The target is an SIS domain-containing protein from Leptolinea.

Target sequence: MDQKIAQVREYLTYMKEMPEIEQAADAIATAFETGHLLASAGNGGSASNADQLIGEFIGRLNYNRGPYGAISFPGPAGMTAVGNDFGYDQVFARQAKALLKKGDVFVGYSTSGNSPNVIEAVRAAKSNGATTVGLCGTDGQLRHEVDIAIAFPMTDPQMMEEAHLFVTHIICELVEKRVTANDPTAYRVH

Starting minibinder sequence: MEPVVSDEVIAELVRRAEENGFNVDNLKDYIRYAFKEDPDSLSLESIVDFIERFLDELEEESQ

All structures and outcomes here are predicted by a model, and none has been measured.

## Mutant 1

How does the binder mutant I31L/I47V/V48E compare with the starting design, the initial reference?

It comes out far behind in the prediction and has no reliable pose. In the reference, I31 in binder helix 2 rests on target E173, while in helix 3, I47 meets target I170 and V48 meets target L12 and K16. Putting a charge beside that leucine may be costly, though the other mutations could also contribute.

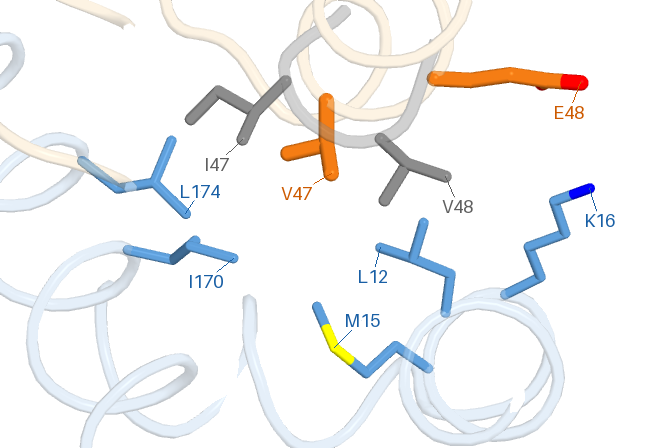
V48E and I47V overlaid on the reference pose near target L12, K16 and I170, with old side chains gray, new ones orange and target residues blue. Dashes in these pictures mark polar contacts in a single prediction; the description keeps to bonds found in a majority of the models.

## Mutant 2

What does V24I/K36G/I51L do?

The prediction puts it far behind, with no trustworthy placement. In the reference, V24 in helix 2 contacts target E162 and F166, I51 in helix 3 contacts target L12 and F166, and K36 shares a backbone hydrogen bond with target R188. Glycine at 36 might loosen helix 2, but that is only an inference.

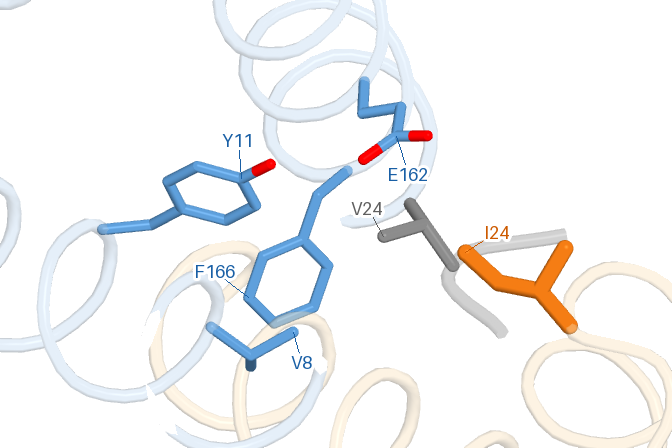
V24I overlaid on the reference pose near target V8, E162 and F166.

## Mutant 3

How does F22I/K28M/V48I fare?

This mutant comes out far ahead in the prediction and becomes the reference. In helix 2, K28 formed a salt bridge with target E56 and lay against target H169. M28 gives up the bridge and packs along target F166, H169 and E173, a surface that plausibly suits a flexible, uncharged chain.

Loop residue 22 trades target V8 for M1 while keeping K4 and I5, and binder L27 picks up that valine. In helix 3, residue 48 moves from target L12 to M15 and keeps K16. Binder R32 loses target L61, and binder F35 and K36 lose their backbone hydrogen bonds to target R188. Better nonpolar packing may outweigh these losses, but no single mutation can take the credit.

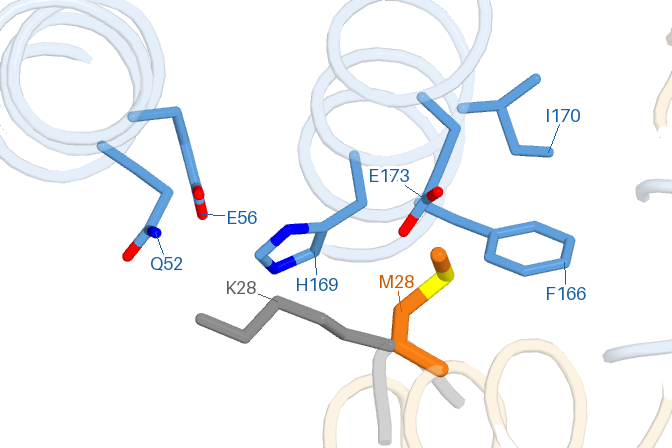
K28M with target E56, F166, H169 and E173.

## Mutant 4

What happens with D40Q/S41L/L42W, in the loop between helices 2 and 3?

It falls far behind in the prediction. D40 and L42 each had a backbone hydrogen bond with target K177, and L42 also packed against target E173 and K177. All three new residues merely graze that lysine, and binder M28 loses target E173. New contacts elsewhere, including a salt bridge from binder R32 to target E56, do not compensate. Tryptophan may be too bulky for the loop to sit closely.

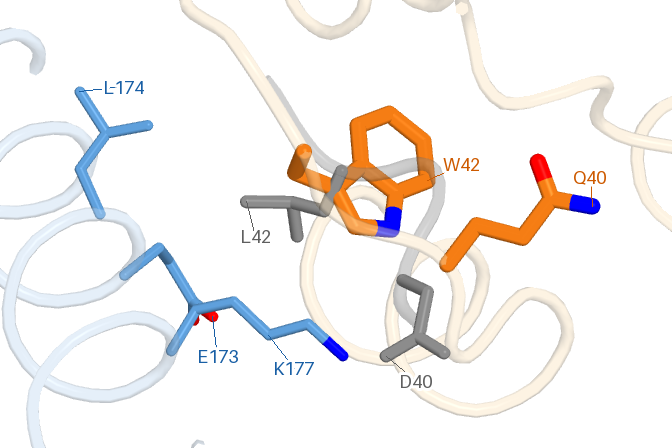
L42W and D40Q with target E173, L174 and K177.

## Mutant 5

Where does V24L/E52S/E59L land?

It lands behind the reference in the prediction. L24 keeps target L165 and F166 but loses E162. In helix 3, S52 gives up the salt bridge to target K16, and L59 gives up both the bridge to target R9 and packing on target I5. Removing acidic partners from these basic residues is a likely cost.

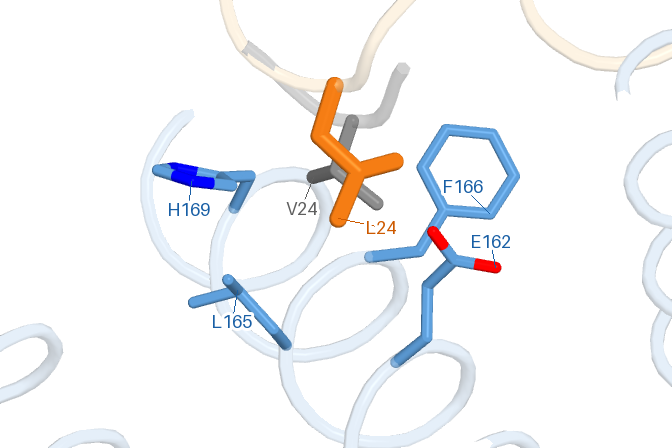
V24L with target E162, L165 and F166.

## Mutant 6

How does M28K/I48T/E59D compare?

Far behind is the prediction, and the pose is uncertain. Lysine returns a charge to where M28 lay along target F166, H169 and E173. Threonine brings a hydroxyl to where I48 met target M15 and K16, and aspartate shortens the side chain that paired with target R9. Any of these could hurt.

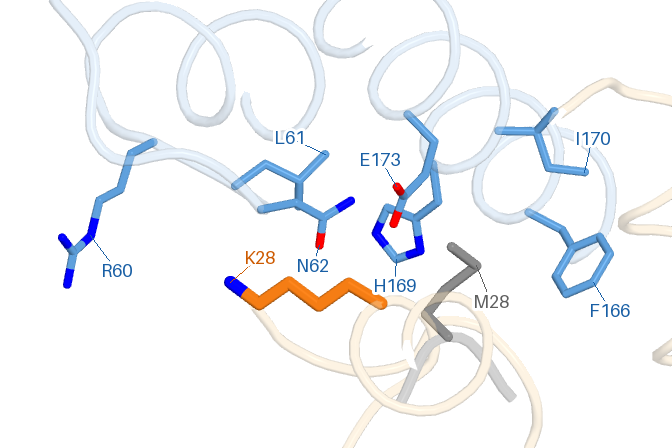
M28K with target F166, H169 and E173.

## Mutant 7

What comes of I22L/V24I/I51L?

The mutant trails far behind in the prediction, without a dependable pose. In the reference, I22 meets target M1, K4 and I5, V24 meets target E162, L165 and F166, and I51 meets target L12 and F166. All three positions stay hydrophobic, and the contacts do not explain so large a drop.

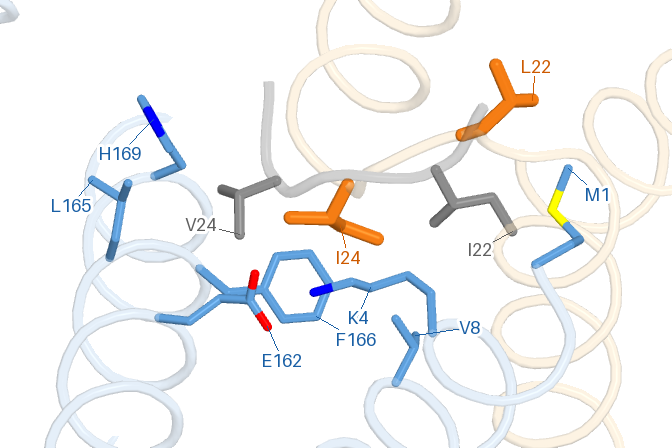
V24I and I22L overlaid on the reference pose near target M1, K4, E162 and F166.

## Mutant 8

How does V24I/L42N/L58M turn out?

It too is predicted far behind and cannot be placed with confidence. Besides enlarging residue 24 beside target F166, it alters L58 in helix 3, which rested on target I5. It also makes loop residue 42 polar, where leucine lay against target E173 and K177. Asparagine may cover the carbon portions of those side chains poorly.

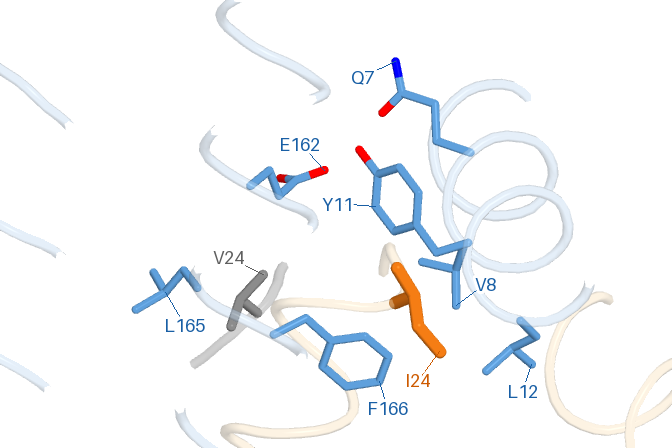
V24I overlaid on the reference pose near target E162, L165 and F166.

## Mutant 9

What is the effect of V24T/M28N/E52M?

In the prediction it comes out far behind, with no credible pose. Polar side chains replace V24 and M28, which both packed on target F166, and methionine cannot form the salt bridge that E52 made with target K16. The mutant seems to mismatch both a nonpolar patch and a charged site.

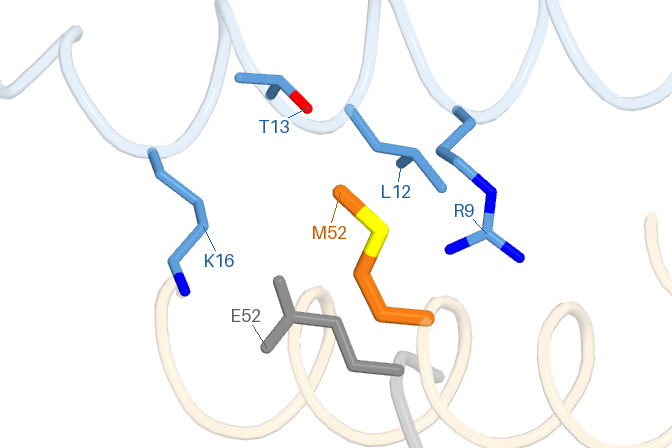
E52M with target R9, L12 and K16.

## Mutant 10

How does E18L/V24I/I51L perform?

It comes out ahead in the prediction and is carried forward as the reference. I24 keeps target E162, L165 and F166, and L51 keeps target L12 and F166. L18 in helix 1 only brushes target M1, as glutamate did, while binder L58 gains packing on that methionine.

These small contact changes do not clearly explain the gain. V24I and I51L also appear in mutants 2 and 7, so their effect seems to depend on the accompanying mutations.

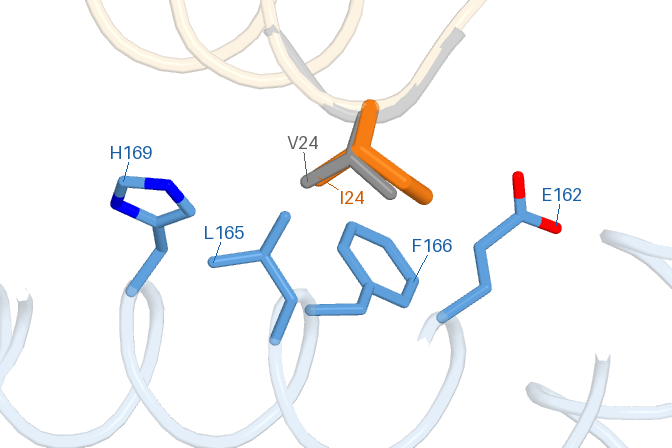
V24I with target E162, L165 and F166.

## Mutant 11

What does N23S/L42M/S62L bring?

The prediction leaves it far behind, with its placement unresolved. In the reference, loop residue N23 has no lasting target contact, and S62 at the end of helix 3 only grazes target D2. Of the three, only L42 is firmly engaged, with target E173 and K177. The contacts alone do not reveal the cause.

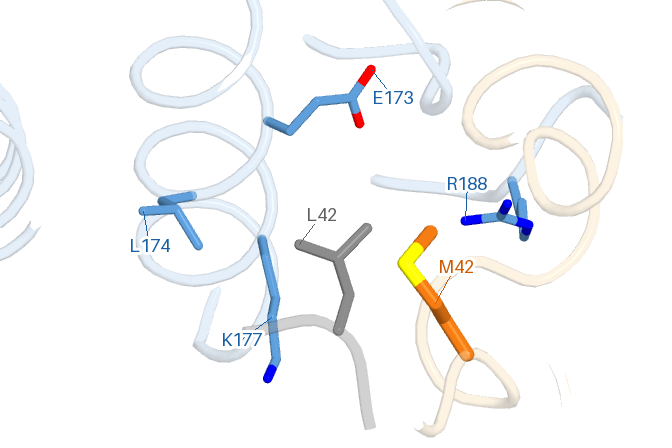
L42M overlaid on the reference pose near target E173, L174 and K177.

## Mutant 12

And how about L42M/E45A/S62L?

It comes out about level in the prediction, so the reference stays. M42 preserves leucine's packing on target E173 and K177 and the backbone hydrogen bond to the lysine. Residue 45 in helix 3 remains clear of the target, and L62 reaches target M1. Binder M28, L44 and I48 gain contacts, while binder D40 loses its hydrogen bond to target K177.

Since L42M and S62L are tolerated here, N23S becomes the suspect in mutant 11, perhaps through an effect on loop shape.

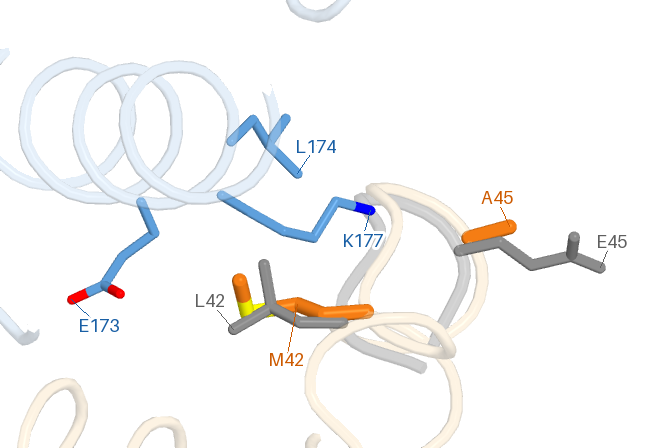
L42M and E45A with target E173, L174 and K177.

## Mutant 13

Where does L13V/R16A/S62L stand?

The prediction has it roughly even with the reference, which is kept. Positions 13 and 16 in helix 1 make no sustained target contact before or after. L62 again packs on target M1, and again the added contact brings no evident advantage.

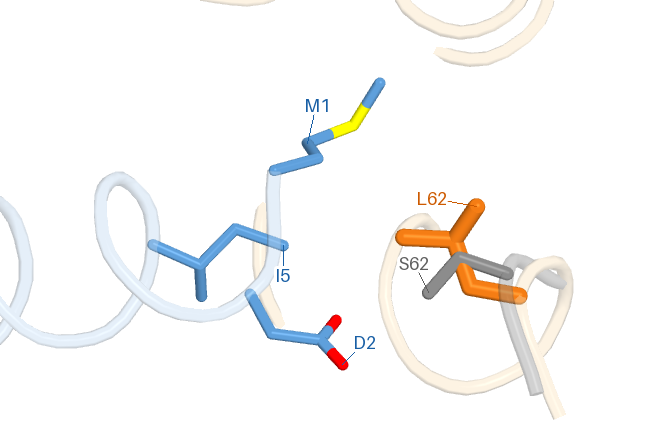
S62L with target M1, D2 and I5.

## Mutant 14

What follows from L18M/I22G/L42M?

This mutant falls behind in the prediction. M42 holds its contacts with target E173 and K177, but M18 no longer brushes target M1, and G22 loses isoleucine's packing on target K4 and I5. Binder I24 shifts onto those two residues, abandoning target E162, L165 and F166. Removing the side chain at 22 may leave a gap that draws its neighbor out of place.

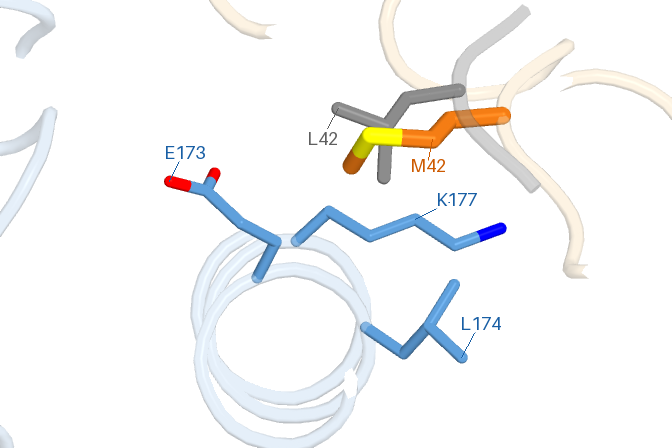
L42M with target E173, L174 and K177.

## Mutant 15

How does I22W/L27M/S62I do?

It ends up far behind in the prediction. W22 keeps target K4 but exchanges I5 for V8, while residue 27 in helix 2 moves from target V8 to F166. I62 packs on target M1, which binder L58 loses, and binder I24 loses target L165 and F166. The large ring may disturb the packing around it.

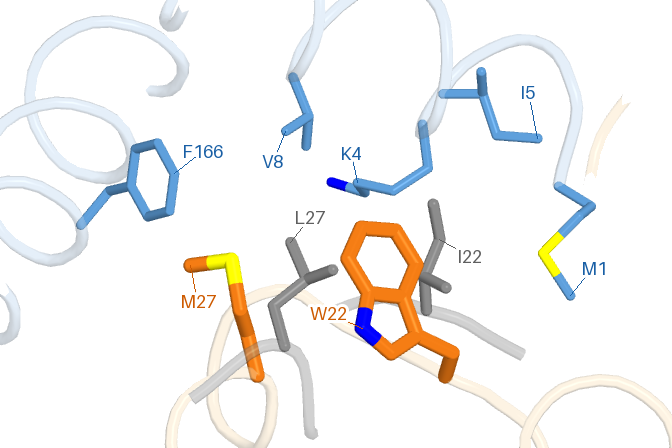
I22W and L27M with target K4, I5, V8 and F166.

## Mutant 16

What happens with M28Q/D40Y/I47F?

No reliable pose emerges, and the mutant comes out far behind in the prediction. Glutamine puts a polar tip where M28 lay along target F166, H169 and E173. Aromatic rings replace D40, which had a backbone hydrogen bond with target K177, and I47, which packed on target I170. Polarity and crowding are both plausible causes.

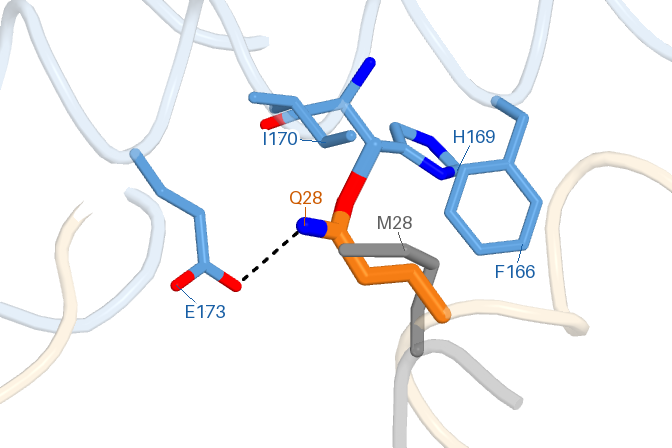
M28Q with target F166, H169, I170 and E173.

## Mutant 17

How does R32L/L42M/L55F fare?

It is far behind in the prediction, with no convincing pose. R32L in helix 2 removes a salt bridge to target E173. L55F in helix 3 puts a rigid ring where leucine nestled among target I5, V8 and R9. As L42M was tolerated in mutant 12, these two are the likelier causes.

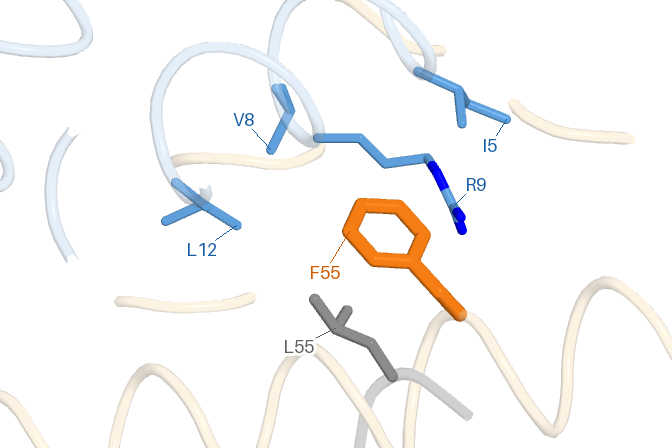
L55F with target I5, V8, R9 and L12.

## What the predictions favor

The best design is mutant 10, which carries E18L/F22I/V24I/K28M/V48I/I51L. It has a confidently modelled interface and comes out far ahead of the starting design in the prediction.

Final sequence: MEPVVSDEVIAELVRRALENGINIDNLMDYIRYAFKEDPDSLSLESIIDFLERFLDELEEESQ

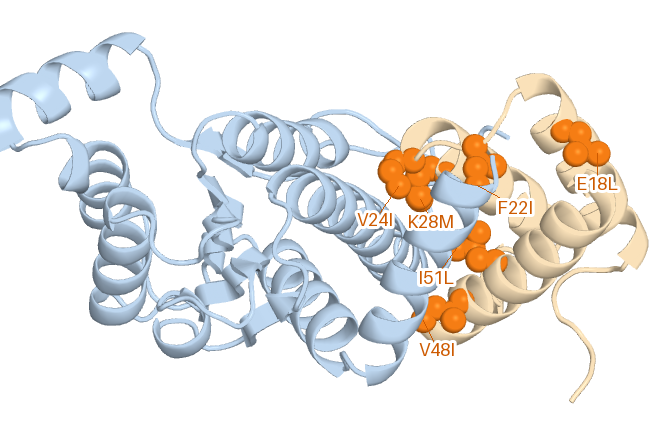
The final complex, with the target pale blue, the binder pale orange and side chains that differ from the start shown as orange spheres.

The predictions favor medium-sized aliphatic side chains across the center of the interface. Binder I22, L27, I48, L51, L55 and L58 cover the target's N-terminal stretch from M1 to K16. Binder I24, M28, I47 and L51 cover the patch around target F166 and I170, and binder L44 rests on target I21 and E22. The loop is best served by leucine or methionine at 42, keeping its packing and backbone hydrogen bond with target K177.

Around this center, the favored design pairs opposite charges: binder E52 with target K16, binder D56 and E59 with target R9, and binder R32 with target E173.

The predictions argue against polar replacements at binder positions 24, 28, 42 and 48, new aromatic rings at 22, 42, 47 and 55, glycine at 22, and removal of those salt bridges. Binder N23 also seems worth keeping, despite lacking a steady target contact. Because every mutant combines several mutations, these preferences are inferences, and even conservative swaps need judging in context.